The target is a YdhG-like domain-containing protein from Bacillota, and the sequence used here may be just one domain of it. The binding site is a largely helical surface mixing hydrophobic and charged side chains. The binder is a nanobody, numbered sequentially along its chain rather than by an antibody scheme. Every structure and outcome here is a computer prediction, not a laboratory measurement.

Target sequence: MEQHIETYIKECPLEVQARLIEVHTLIEAIAKDATQCISWGMPTFKMGENLVHYAHNKHHLGLYPGSEAIVFFEDRLNDYKHSKGAIQFPYAKELPVQLIQDIVHYRVESVTANKKAR

Starting nanobody: QVQLQESGGGLVQPGGSLRLSCSASGSIEGFLYVGWYRQALGKQRELVANIIKGFSPGYIDSVKGRFTISRDNAKNMVYLQMNSLKPEDTAVYFCNAFEIDIGRRLKIYYYWGQGTQVTVSS

Predicted complex (target, then binder):
Amino acid sequence: MEQHIETYIKECPLEVQARLIEVHTLIEAIAKDATQCISWGMPTFKMGENLVHYAHNKHHLGLYPGSEAIVFFEDRLNDYKHSKGAIQFPYAKELPVQLIQDIVHYRVESVTANKKAR
Amino acid sequence: QVQLQESGGGLVQPGGSLRLSCSASGSIEGFLYVGWYRQALGKQRELVANIIKGFSPGYIDSVKGRFTISRDNAKNMVYLQMNSLKPEDTAVYFCNAFEIDIGRRLKIYYYWGQGTQVTVSS
């Protein structure tokens, strides 16, 4: 885990740090070649370009996988509040591990395809 | 696949001490997270203390300086040393952990004990 992300998590409320570690570790395991940083004040994974961000919010973890991913996964987001750029995962609900994995896999494939098209 | 079993609860006077133990049926070395939670009668379960792998132990404000969480990977044990106990510490205490299996498929395994009662009463 990148040091600035570790600091971000340590500064979050103790009660939510476990959920942030779960999400970080899931993304890290899928995006093995991604670099990690803070961007836009959020933990960020990059593969040449931004892959995904996540952030603590008062009552939910926010995932920011890009608008194309949200459109692509729309039919699987019915149980979650979402916008053009963000998905809300309430702390009170079980983390949807398979959905998050599929979103991150989609982003990795999308970013790789964009590099080939350049 | 891992089972957690709490022990060491009981009745104690205010100002007293108890040591809670959490025995795991398998290796805890892979646990990313160990935590103690408590649930008082009629209330929601709340975090008390935790250890996140690579982080120093964390405590809620009401127990800070009185409680100490530790883990012993060699013995597959998690502990909560509770000192200077107060009536408001009365609750069922639960051991919790999770790990991520990155072997053949990526999965999070969550483990909970059945709880041990702690009663602080004069």

At the outset, the binder's CDR1 touches target A18 and T25, its CDR2 covers a stretch from target E6 to I21, and its CDR3 reaches from target A18 to I30, and across to V97 and Q101. Each mutant is built on the best design so far and compared with it. All substitutions are in the binder.

Q: Do K107E and I108T together hurt the binder's predicted binding?

A: No, they help. In CDR3, I108 lies against target E22, L26 and V97. Threonine keeps only E22, but its hydroxyl can hydrogen-bond to that carboxylate, and binder I100 gains contact with E22 and L26. Position 107 has no lasting contact either way. The new bond is a plausible cause, though neither substitution is tested alone. Both are carried forward.

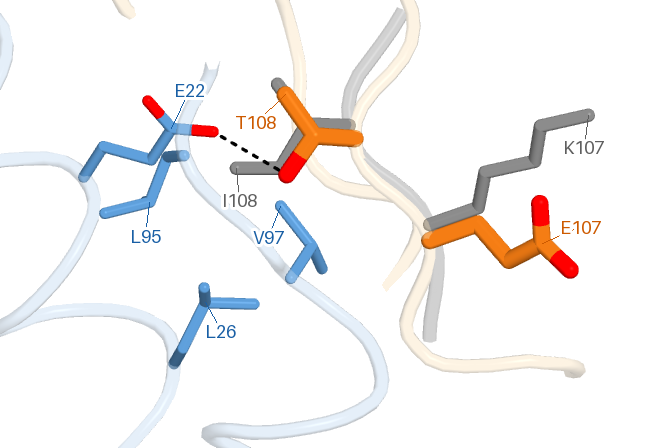
I108T and K107E near target E22, L26, L95 and V97, with old side chains gray, new ones orange and target residues blue. Each close-up shows one of several predicted models, with close polar atoms joined by dashes; the text goes by what most predictions agree on, which may be fewer bonds.

Q: Does L32V weaken the modelled interaction between binder and target?

A: Yes, greatly. L32 in CDR1 rests on target I21 and T25, and the shorter valine only grazes them. Lost reach probably matters in this setting, and leucine stays.

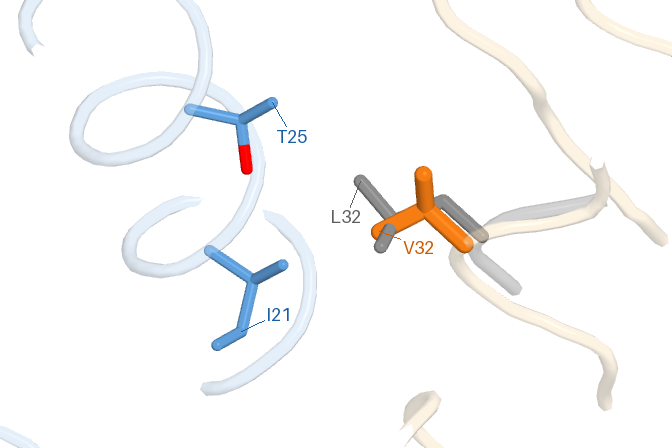
L32V beside target I21 and T25.

Q: And L32S: good idea or bad idea for binding?

A: Bad idea; predicted binding drops sharply. The mutant has no reliable placement on the target. Small, polar serine presumably cannot replace leucine's hydrophobic contact with target I21 and T25.

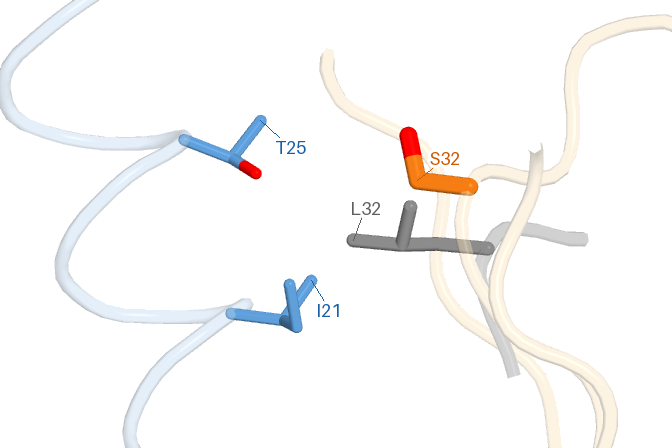
L32S with target I21 and T25.

Q: How does the I52F mutant fare against the target, compared with the best design so far?

A: It is predicted to fare far worse. I52 in CDR2 fits against target Q17 and I21, while phenylalanine leaves the binding geometry uncertain. A broad, rigid ring may be too much for this space.

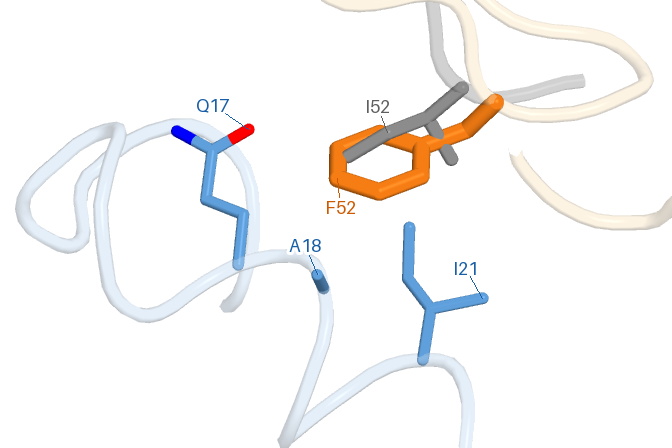
I52F near target Q17, A18 and I21.

Q: Would L32R, F55M and Y59G together help or hurt the interaction?

A: Hurt, according to the prediction. R32 still touches target I21 and hydrogen-bonds to T25. In CDR2, M55 keeps phenylalanine's contacts with target E6 and K10 but trades I9 and I21 for M1. Position 59 only brushes target L14, before and after.

Elsewhere, binder N50 bonds to target Q17, the S56 backbone bonds to K10, and F98 reaches I21. However, target E22 loses its contact with I100 and its hydrogen bond to T108. Those losses may outweigh the gains, but no single substitution can be blamed, and none is kept.

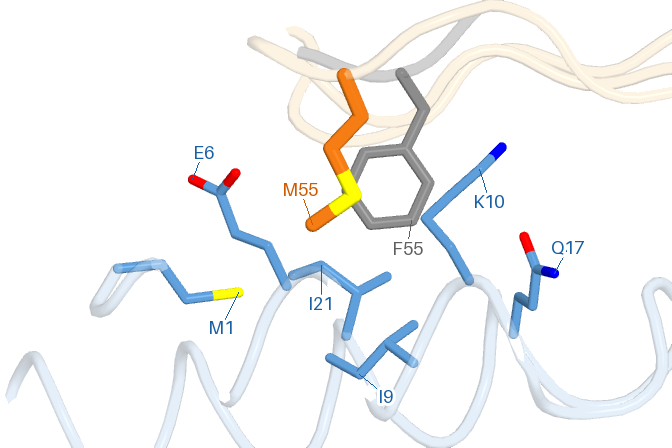
F55M among target M1, E6, I9, K10, Q17 and I21.

Q: In which direction do F98M and Y110F push predicted binding?

A: Steeply downward, with no dependable bound arrangement. In CDR3, F98 covers target A18 and E22, and Y110 touches and hydrogen-bonds to E22. The pair removes a ring from one position and the bonding hydroxyl from the other, and either loss could be responsible.

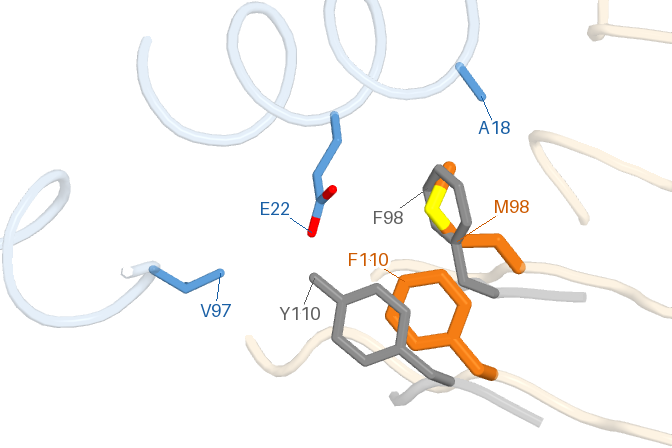
F98M and Y110F near target A18, E22 and V97.

Q: Does F55S hurt the binder's predicted binding?

A: Yes, badly. F55 spans target I9, I21, E6 and K10, and with serine the complex is no longer convincingly placed. This patch seems to need a sizeable nonpolar side chain.

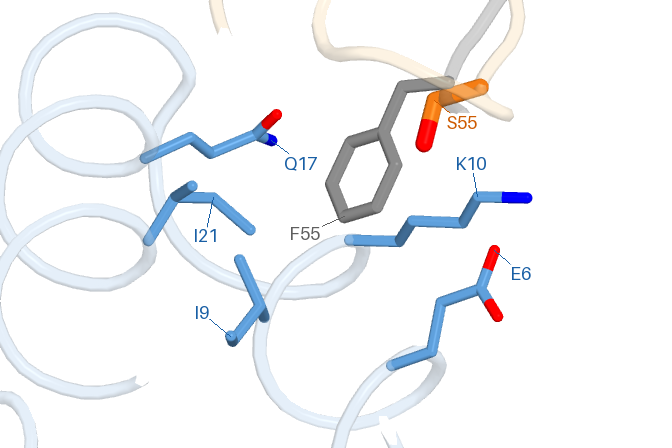
F55S facing target E6, I9, K10, Q17 and I21.

Q: Does S56D weaken the interaction between binder and target?

A: No, the modelled interaction is essentially unaffected. Neither serine nor aspartate at this CDR2 position holds a lasting contact, so the added charge appears to have little to act on. The best design so far keeps its serine.

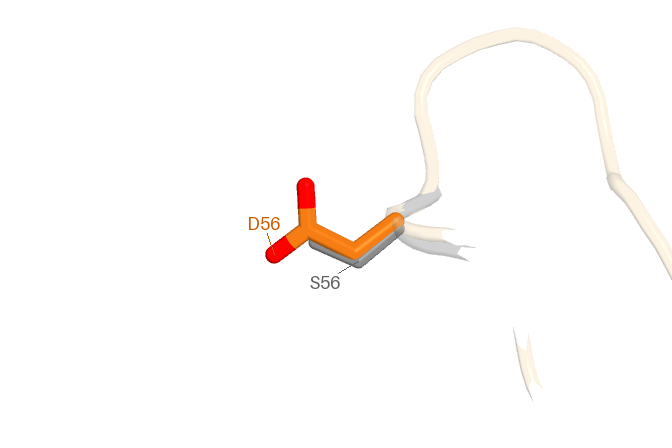
S56D, with no target residue close enough to be drawn.

Q: What about L106F: good idea or bad idea?

A: Bad idea; expected affinity falls a long way. L106 in CDR3 nestles among target L26, A29, I30 and Q101, and its backbone hydrogen-bonds to Q101. Phenylalanine yields no trustworthy fit. It is also hydrophobic, so size or shape is the likelier problem.

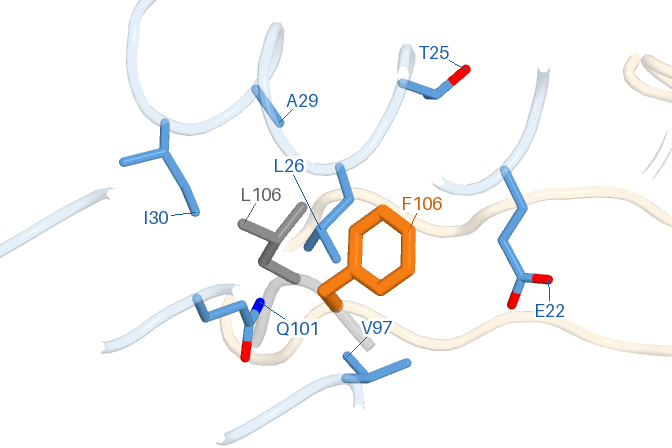
L106F among target E22, T25, L26, A29, I30, V97 and Q101.

Q: How does a mutant combining L32V, F55M and S56D compare with the best design so far?

A: It is predicted to fare better. V32 holds target I21 but lets go of T25. M55 again exchanges target I9 and I21 for M1 while keeping E6 and K10. D56 hydrogen-bonds to K10 through its backbone, and binder N50 gains a bond to Q17.

Alone, L32V is very damaging and S56D neutral, so context matters. Both new bonds also appear in the earlier mutant containing F55M, which suggests that methionine lets CDR2 settle differently, this time without costing any contact with target E22. F55M is never tested alone, so the credit belongs to the trio, and all three are carried forward.

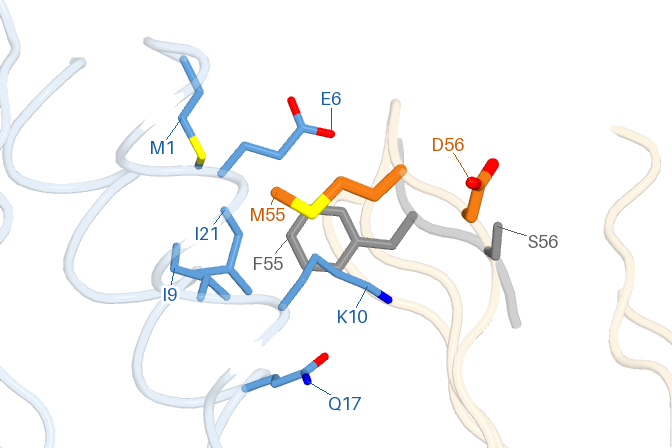
F55M and S56D near target M1, E6, I9, K10, Q17 and I21.

Q: Would N50T, I52A and M55R together help or hurt the interaction?

A: Hurt, and heavily, in a prediction that settles on no clear binding mode. Beforehand, N50 touches target L14 and bonds to Q17, I52 meets I21, and M55 lies along M1, E6 and K10. Shortening two CDR2 side chains and putting a positive charge near K10 could each disturb this fit.

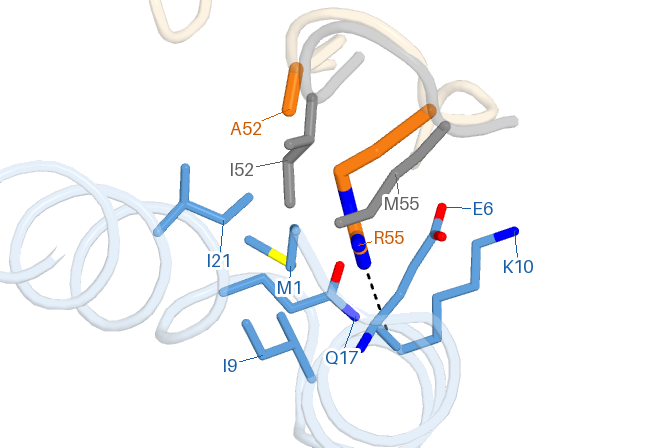
M55R and I52A with target M1, E6, I9, K10, Q17 and I21.

Q: In which direction do N50Y, G54K and T108S push predicted binding?

A: Far downward, and the binder's position becomes uncertain. Tyrosine may crowd target L14 and Q17, where N50 sits. Lysine adds a long side chain where G54 just skims target E6. Serine keeps a hydroxyl but lacks the methyl group of T108, which lies against target E22. These effects cannot be separated.

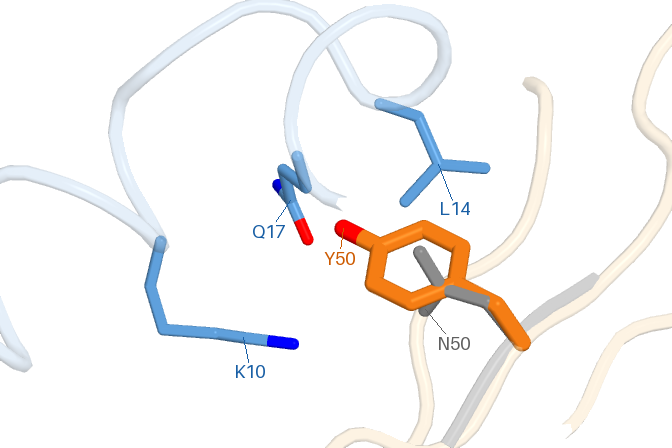
N50Y near target K10, L14 and Q17, with the mutant laid onto the earlier design's pose.

Q: Do Y33S and I52S hurt the binder's predicted binding?

A: Yes, severely. Y33 in CDR1 covers target A18 and I52 covers I21, but the serines make only glancing contact there. Binder M55 shifts from target M1 toward I9 and I21, and N50 loses both L14 and its bond to Q17. Stripping hydrophobic bulk from the middle of the interface seems to unsettle its neighbours too.

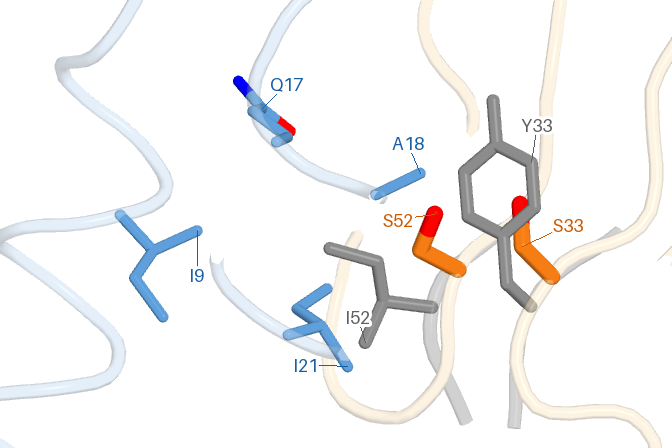
I52S and Y33S beside target I9, Q17, A18 and I21.

Q: Do F98L, R105Y and T108Y weaken the modelled interaction?

A: Yes, by a wide margin, leaving no credible docking arrangement. R105 has no lasting contact at this stage, but F98 touches target A18 and E22, and T108 bonds to E22. Losing one ring and forcing in another may disrupt CDR3 around that glutamate, though the cause is not isolated.

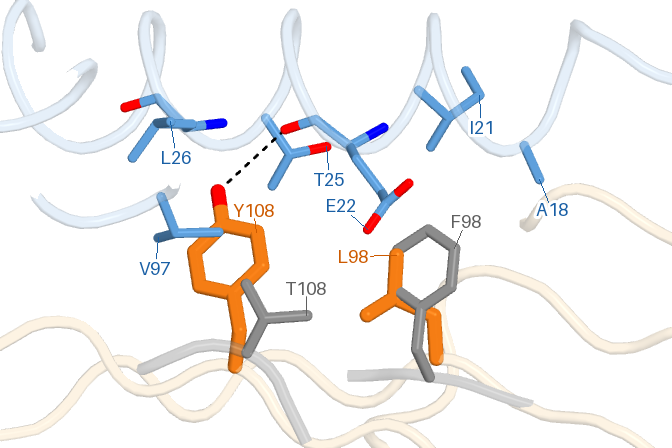
T108Y and F98L among target A18, I21, E22, T25, L26 and V97.

Q: Now I102G: good idea or bad idea for binding?

A: Good idea; predicted affinity rises. I102 in CDR3 leans on target A29, while glycine makes no lasting contact, so this change in contacts does not explain the gain. Perhaps a more flexible backbone lets the loop sit more comfortably. The substitution is carried forward.

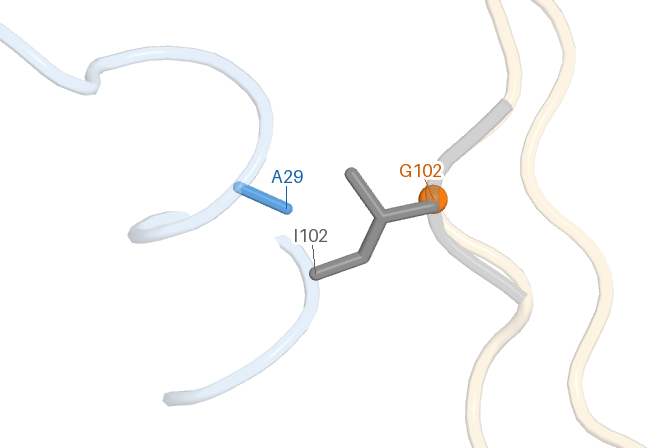
I102G beside target A29.

Q: How does a mutant with Y33W, G54I and R105Q compare with the best design so far?

A: It is predicted to fare much worse, with no well-defined complex. In the best design so far, Y33 rests on target A18 and I21, G54 skims E6, and R105 now hydrogen-bonds to Q98. Added bulk at 33 or 54, or the shorter, uncharged side chain at 105, could each contribute. None is kept.

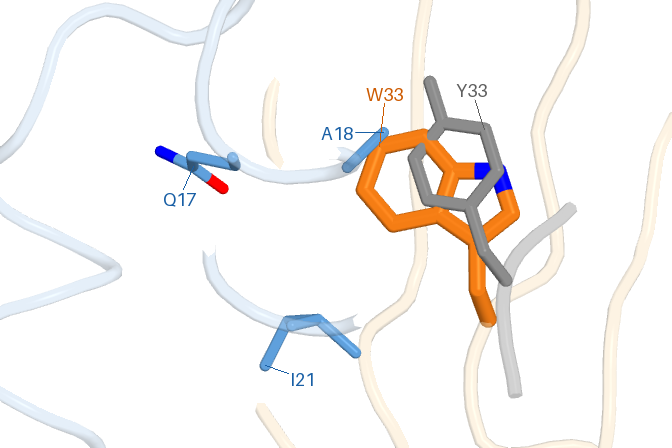
Y33W near target Q17, A18 and I21.

The best design overall carries L32V, F55M, S56D, I102G, K107E and I108T. It is predicted to bind far better than the starting nanobody, and its interface is modelled with confidence.

Final nanobody: QVQLQESGGGLVQPGGSLRLSCSASGSIEGFVYVGWYRQALGKQRELVANIIKGMDPGYIDSVKGRFTISRDNAKNMVYLQMNSLKPEDTAVYFCNAFEIDGGRRLETYYYWGQGTQVTVSS

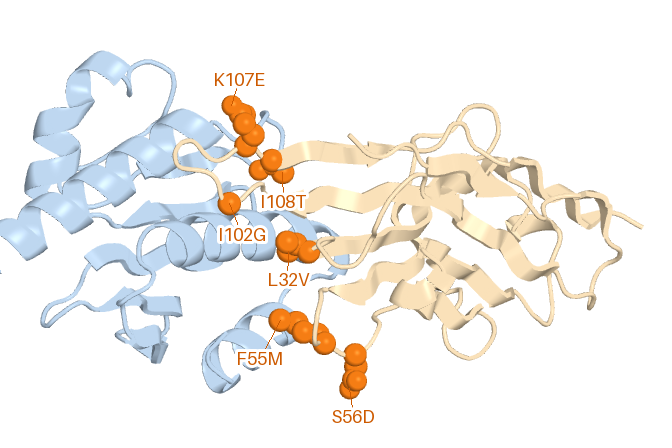
The whole final complex, with the target pale blue, the binder pale orange and side chains that differ from the start as orange spheres.

For this target, the predictions favor a hydrophobic centre with well-placed polar partners. Binder V32, Y33 and I52 gather on target I21, Y33 and F98 cover A18, and framework L47 joins N50 on L14. Target E22 takes hydrogen bonds from the hydroxyls of T108 and Y110 and is flanked by F98 and I100, the latter also reaching T25 and L26.

At one end, the predictions favor leucine at binder 106, against target L26, I30 and Q101 with a backbone bond to Q101. Nearby, R105 bonds to target Q98, and glycine does better than isoleucine at 102. At the other end, they favor a sizeable nonpolar residue at 55, with methionine lying along target M1, E6 and K10 while the D56 backbone bonds to K10.

They argue against phenylalanine at 52 or 106, serine at 32 or 55, and shrinking 33 and 52 together. Mutants that enlarge G54 or disturb the group around target E22 also do poorly, though always with several substitutions at once. Valine at 32 is favored only in the company of M55 and D56, so these three are best treated as a set.